# Editing a nanobody against a helical CsbD protein

A lysine stands out among the valines and leucines of one helix in the target, a CsbD family protein from Mycolicibacterium, placing a positive charge on a largely greasy surface. The binder was a nanobody. All structures and binding effects described here were computed, not measured.

Target sequence: MSVTSGPINLVKSVLDLGVGVVKQILGVVLGNEKLEEQGKAQQDKAEAEKDVAKKEAEAEAARAEAKTQEARQKAAEKS

Starting nanobody: QVQLVESGGGSVQAGGSLRLSCAASGYLSYVSAPGWFRQAPGKEREGVAALDFIDGEPYYADSVKGRFTVSLDNAKNTVYLQMNSLKPEDTALYYCAAFRVTFDHGGGPIVTFYWGQGTQVTVSA

Computed backbone of the complex, before any changes:
């Protein structure tokens, strides 16, 4: 199984957000509408990617918790 | 803090060249993009050229593309603007500027601008 971890994607989405902000600012100050729109679009994409990565991390945490509770239940059954 | 000091302005005839320098106190790597702005009398301040330190690319206003070059000398902590094929409409007060983008732990970007005092460029016909 390929390792596609949420923390790696989260770091990438934060970097992409920063790139987007810089491009948007440069687009505005240089009068380049295309660069400005590129920057806005990159920010929107980075936010969406951040939301996905956050939900993936929450899902992994929930699976780990369920596994922990199952182990505790099994340990209690032996007593 | 970043402090910016411009030099190299002056008077030239149309078709001439000038090189502006912007010496920074503090580390230029601390900013996201240094660049140049200009303001002619009675006009709004406009961006001229910038170096995007994130992607390593220079960007230019259409009015100067092909004639101006922005560059960096890391050893001298200095940003340059080489201006060739100067025209009378390039006459303006030229400002070195830079901005930094940081992120607060709460989410949104924080943008901080740093400005120099300006150096005059005058191009006579």

Numbering runs sequentially along each chain rather than following an antibody scheme. Initially, the nanobody's CDR2 met target Lys23, CDR3 lay along the hydrophobic stretch from target Leu17 to Leu26, and the framework held target Val29. Each design was compared with the parent, meaning the best design so far. Edited positions always belong to the binder.

## 1. F99Y

F99Y, in CDR3, reduced predicted binding. Phe99 had rested against target Val22, Ile25 and Leu26, whereas the tyrosine variant could not be placed reliably. A hydroxyl probably fits poorly among side chains that offer it no hydrogen bond.

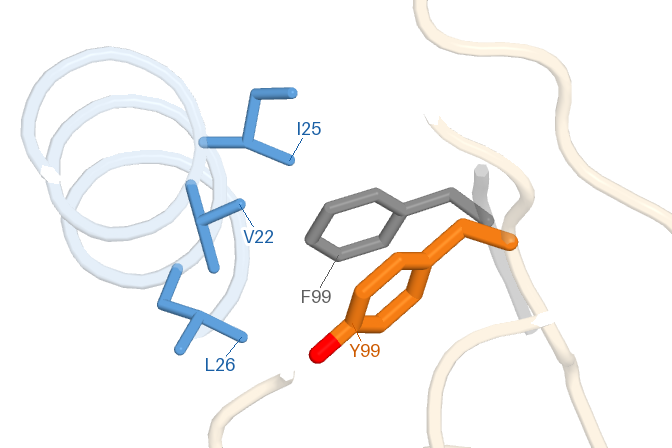
F99Y overlaid on the parent's pose beside target Val22, Ile25 and Leu26, with the old side chain gray, the new one orange and target residues blue. Throughout, dashed lines are the polar contacts of just the one model drawn; a bond that most other predictions lack is treated as absent in the text.

## 2. A33V

With A33V in CDR1, the modelled interaction got weaker. Ala33 had only grazed target Leu26, and valine left the binding position uncertain. There may be little room here for a larger side chain.

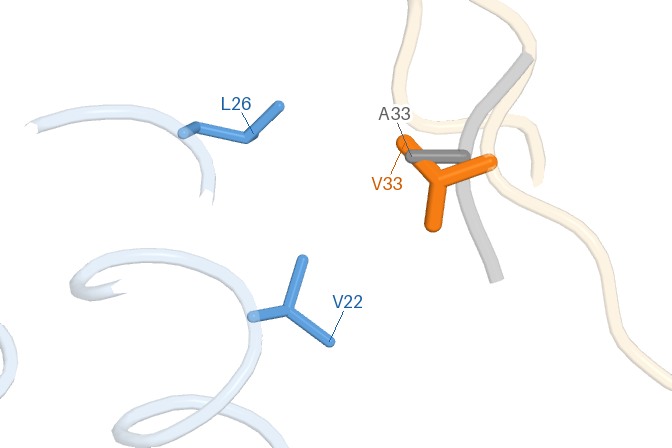
A33V overlaid on the parent's pose, near target Val22 and Leu26.

## 3. F53L

The CDR2 edit F53L was predicted to boost binding, and this design became the parent. Neither residue touched the target consistently, so the contacts do not explain the gain.

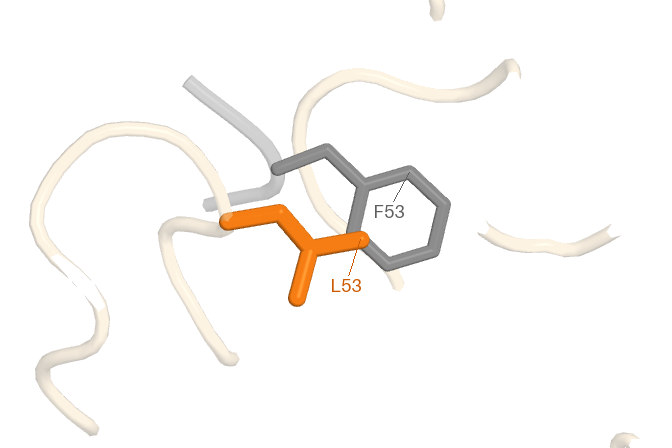
F53L, with no target residue near enough to show.

## 4. Y59I

Predicted affinity fell sharply with Y59I in CDR2. Tyr59 had hydrogen-bonded to target Lys23 while leaning on target Leu26 and Leu35. Isoleucine has neither the hydroxyl nor the ring's reach, which may explain why no dependable complex emerged.

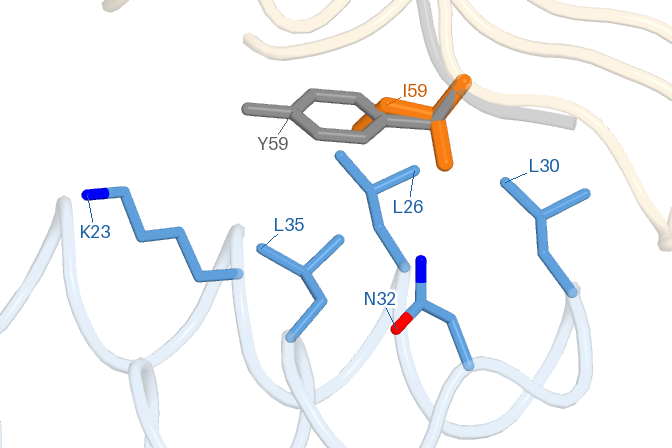
Y59I with target Lys23, Leu26, Leu30, Asn32 and Leu35.

## 5. I54L, F103I, G107F and F113W

Together, I54L in CDR2 and F103I, G107F and F113W in CDR3 improved predicted binding. Leu54 kept the contacts with target Val19 and Val22. Ile103 held target Val14 and Leu17 but gave up target Gly18, and Phe107, like the glycine before it, made no lasting contact. Trp113 settled against target Ile25, which phenylalanine had merely brushed. That added hydrophobic burial may have helped, but no edit can be credited alone. All four were carried forward.

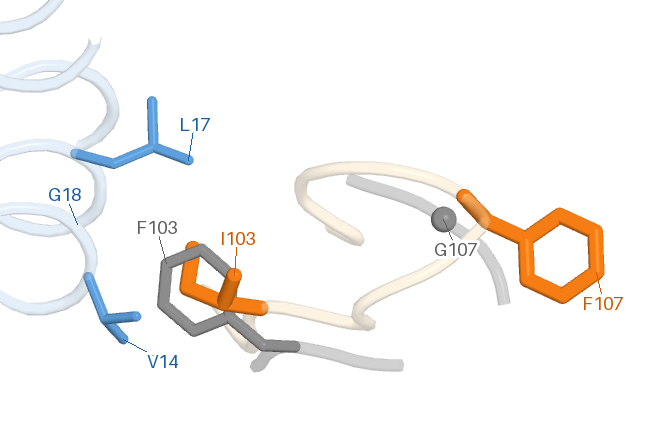
F103I and G107F with target Val14, Leu17 and Gly18.

## 6. I110S

I110S left predicted binding essentially unchanged, and the parent stayed. Neither side chain at this CDR3 position engaged the target, which probably made the polar replacement tolerable.

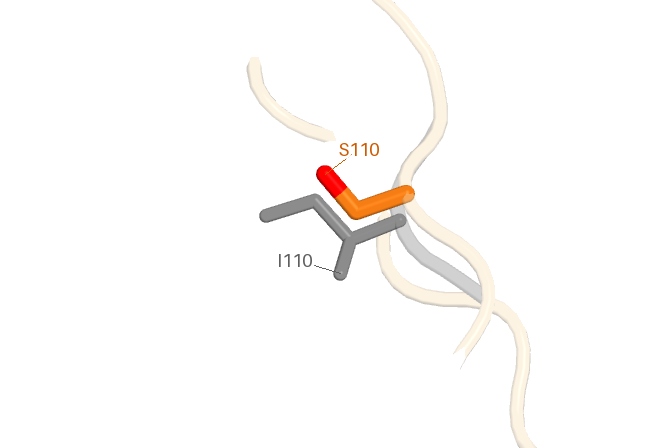
I110S, with no target residues in range.

## 7. L54F, Y59F, F99S and P109L

Combining L54F, Y59F, F99S and P109L greatly weakened the modelled interaction and left no trustworthy pose. In the parent, Leu54 and Pro109 covered target valines, Tyr59 bonded to target Lys23, and Phe99 sat on target Val22, Ile25 and Leu26. Losing the hydroxyl at 59 and the ring at 99 are plausible causes, though their effects cannot be separated from the other edits.

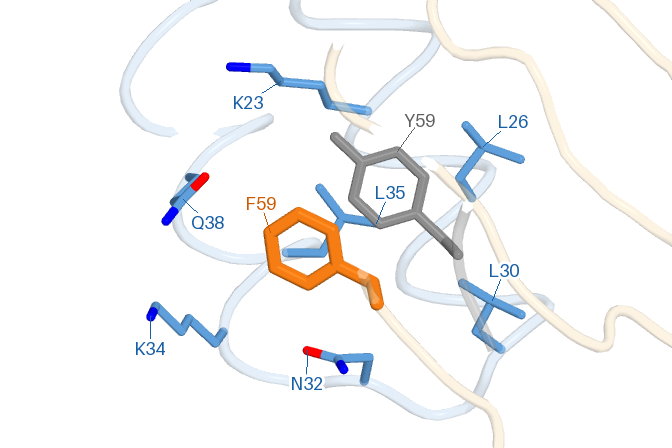
Y59F amid target Lys23, Leu26, Leu30, Asn32, Lys34, Leu35 and Gln38.

## 8. S32T, A33L, F99L and P109H

The set S32T, A33L, F99L and P109H was predicted to diminish binding substantially. Thr32, like serine, only skimmed target Val22, while Leu33 reached it in addition to target Leu26. His109 kept target Val21, added target Leu17 and Gly18, and hydrogen-bonded to that glycine's backbone. Binder Tyr59 also gained target Leu26. Leu99, however, lost target Val22 and Leu26, keeping only Ile25. The gains elsewhere may have been unable to replace that central packing.

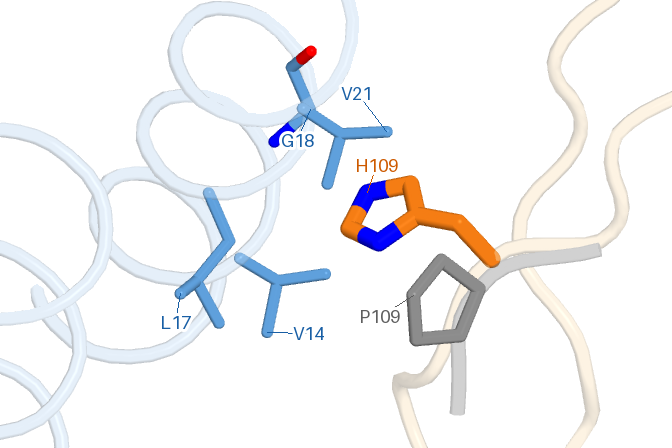
P109H beside target Val14, Leu17, Gly18 and Val21.

## 9. D55E

D55E in CDR2 made no appreciable difference to predicted affinity and was not kept. Glutamate preserved the salt bridge to target Lys23 and reached target Val19. Binder Asp52 and Tyr59 gained packing on target Val22 and Leu26, respectively, but lost their salt bridge and hydrogen bond to the lysine. The exchanges apparently balanced out.

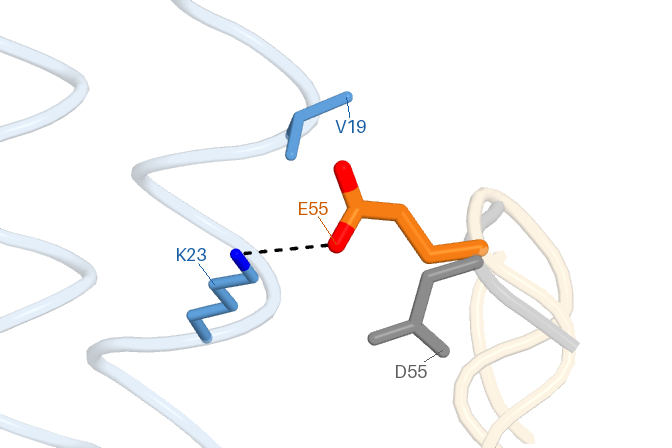
D55E with target Val19 and Lys23.

## 10. S29G

Predicted binding held steady with S29G, so the parent was retained. This CDR1 position had no persistent target contact as either serine or glycine.

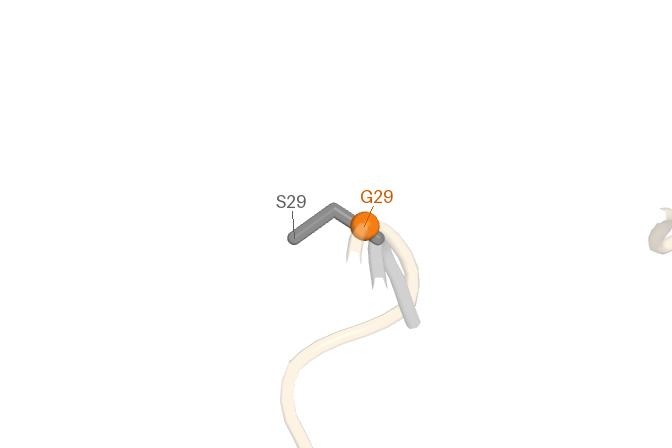
S29G, with no target residue close enough to draw.

## 11. D52R, Y59L, F99Y and I103T

With D52R, Y59L, F99Y and I103T, predicted affinity decreased steeply and the binding position became uncertain. The edits removed the Asp52 salt bridge and Tyr59 hydrogen bond to target Lys23. They also added hydroxyls where Phe99 and Ile103 had met hydrophobic target residues. F99Y had been unfavorable alone, but the others may have contributed.

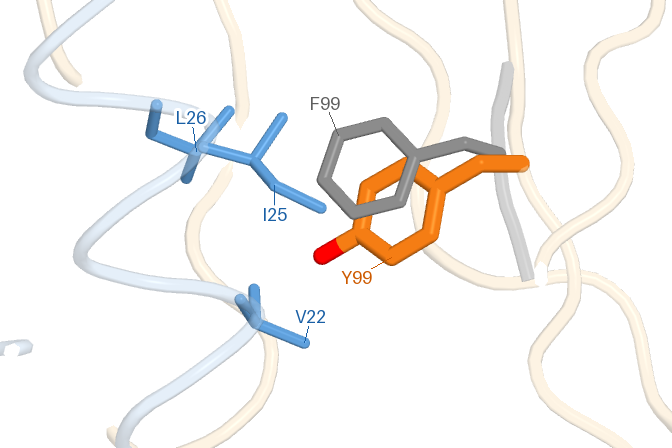
F99Y superimposed on the parent's pose, with target Val22, Ile25 and Leu26.

## 12. A33E

A33E made the modelled interaction much weaker. In this parent, Ala33 nestled against target Leu26, and the glutamate variant had no convincing placement. Burying a charge in a tight hydrophobic spot is probably costlier than the extra bulk of valine.

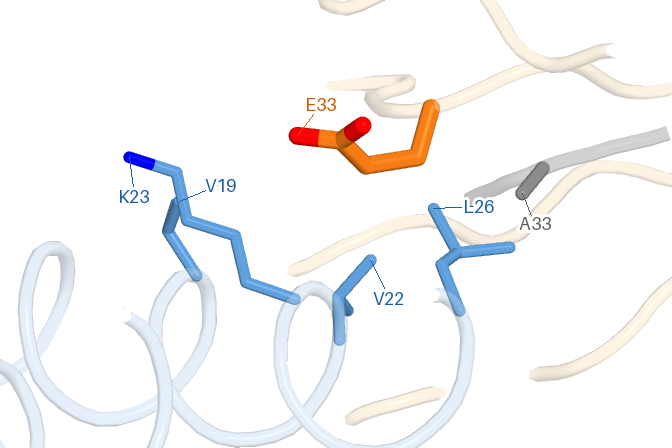
A33E near target Val19, Val22, Lys23 and Leu26.

## 13. G108R

Predicted affinity increased with G108R in CDR3, making this the new parent. Position 108 had no sustained target contact before or after, but neighboring Phe107 now lay against target Ser13, Leu17 and Ala46. Replacing a flexible glycine may have favored a loop shape that presents the ring to the target.

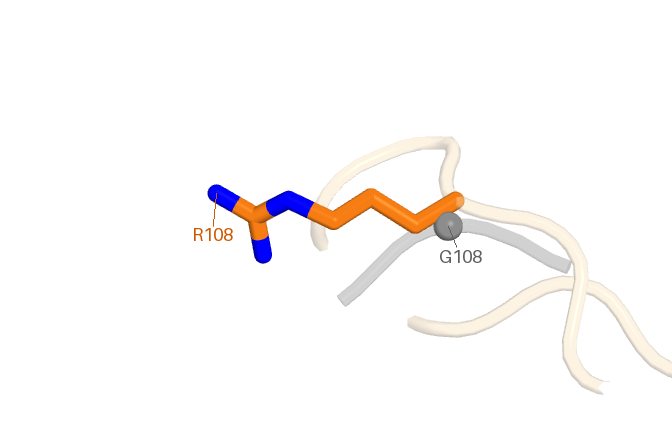
G108R, with no target residue within drawing distance.

## 14. G56D

G56D neither improved nor reduced predicted binding appreciably, and it was set aside. Although close in sequence to the CDR2 acids that engage target Lys23, Asp56, like glycine, found no regular target partner.

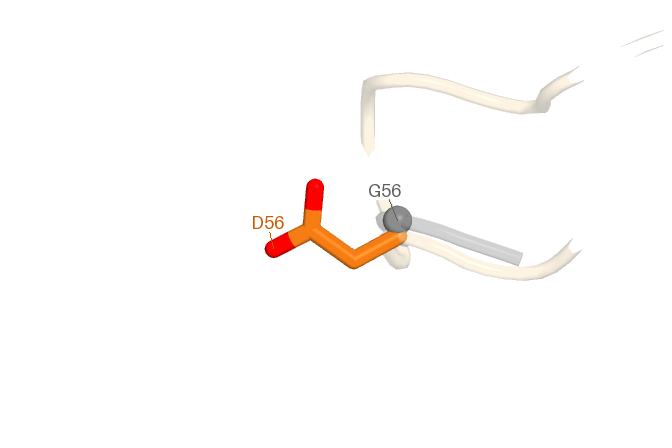
G56D, with no nearby target residues to display.

## 15. I103V

The modelled interaction was about as strong with I103V, and the parent kept isoleucine. Valine still reached target Val14 and Leu17, suggesting that either branched hydrophobic side chain suffices.

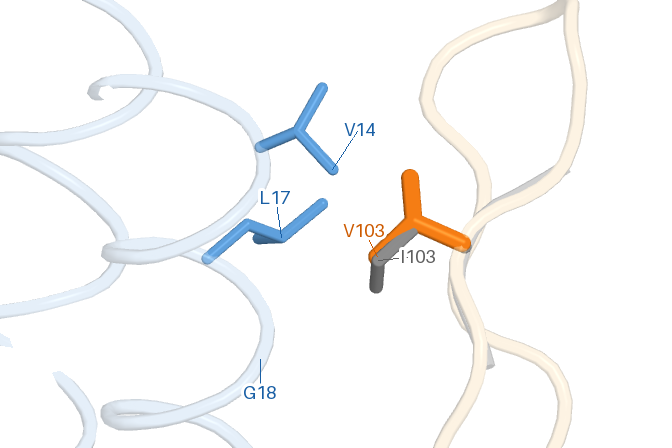
I103V against target Val14, Leu17 and Gly18.

## 16. A33V, D52E, I103V and F107Y

Predicted binding was reduced by A33V, D52E, I103V and F107Y together. Val33 added target Val22, and Val103 kept its contacts. Tyr107 hydrogen-bonded to target Ser13 and the backbone of target Ala46, but lost packing on target Ala46 and Glu47. Glu52 traded target Lys23 and Leu26 for Val22, while binder Asp55 lost its salt bridge and Leu54 left target Val19 and Val22. The loosened CDR2 is a plausible cause, and A33V had already been unfavorable alone.

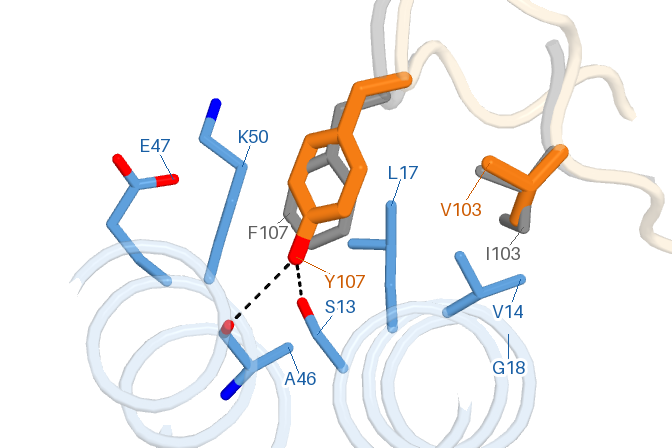
F107Y and I103V with target Ser13, Val14, Leu17, Gly18, Ala46, Glu47 and Lys50.

## 17. D52R, L54S, D55Y and F99H

D52R, L54S, D55Y and F99H were together predicted to diminish binding severely. Arg52 put a positive charge near target Lys23, Tyr55 barely reached the lysine, and Ser54 lost the target valines. His99 retained only target Val22. The nanobody shifted, bringing its Val101 onto target Gly18 and its Ile103 onto target Val11 and Leu15, while Tyr59 lost its hydrogen bond. Charge repulsion and lost packing probably both mattered.

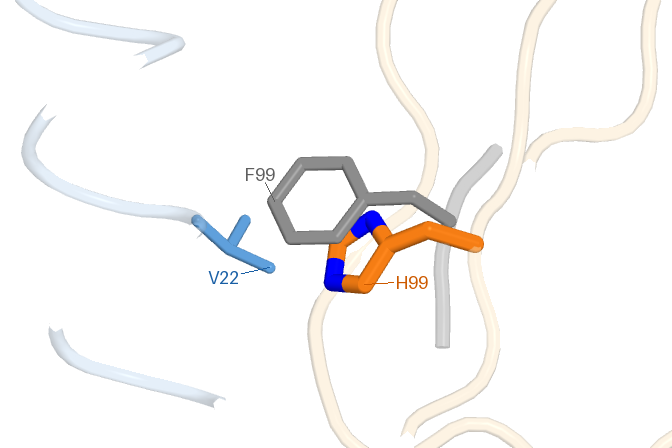
F99H near target Val22, with the parent overlaid on the variant's pose.

## 18. D55E

Retried in the parent carrying Arg108, D55E again left predicted binding about level and was not adopted. Glu55 paired with target Lys23 and touched target Val19, and binder Asp52 gained target Val22. Asp52 and Tyr59 again lost their bonds to the lysine, so the longer acid seemed to rearrange the network without strengthening it.

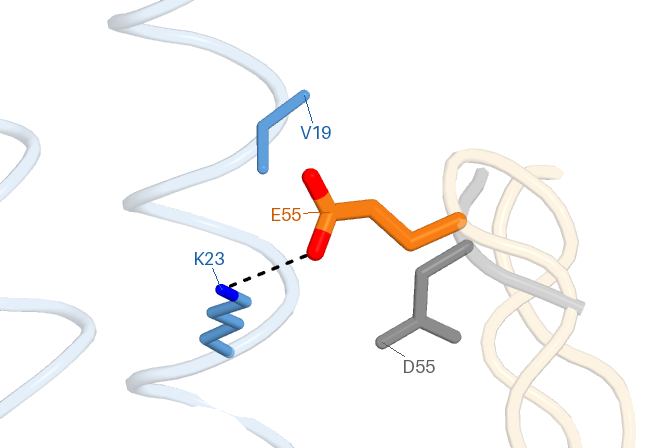
D55E alongside target Val19 and Lys23.

## The resulting nanobody

Design 13 was the best overall, carrying F53L, I54L, F103I, G107F, G108R and F113W. Its predicted binding was far better than that of the starting nanobody, with moderate confidence in the modelled interface.

Final sequence: QVQLVESGGGSVQAGGSLRLSCAASGYLSYVSAPGWFRQAPGKEREGVAALDLLDGEPYYADSVKGRFTVSLDNAKNTVYLQMNSLKPEDTALYYCAAFRVTIDHGFRPIVTWYWGQGTQVTVSA

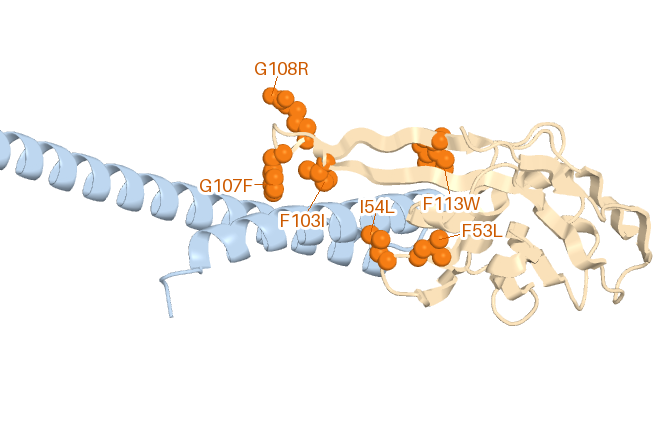
The final complex, with the target pale blue, the binder pale orange and side chains that differ from the start as orange spheres.

## What this target wants

The predictions favor a broad hydrophobic surface with polar partners for target Lys23. At its center, binder position 99 needs phenylalanine against target Val22, Ile25 and Leu26, with a small alanine at 33. Around the lysine, the favored arrangement is Asp52, Asp55 or Glu55, and Tyr59.

Nonpolar binder residues cover the rest of the helix: Leu54 on target Val19 and Val22, Val101 and Pro109 on target Val21, isoleucine or valine at 103 on target Val14 and Leu17, and Val111 and Trp113 on target Ile25. Framework Phe37 and the Gly47 backbone hold target Val29. Phe107 extends the interface toward target Ala46, Glu47 and Lys50, apparently helped by Arg108. Leu53 is also favored despite lacking direct contact.

The models argue against bulk or charge at 33, replacing Phe99 or Tyr59, and, on evidence from combined edits only, positive charge facing target Lys23. Edits at binder positions 29, 56 and 110 offered little predicted gain or loss.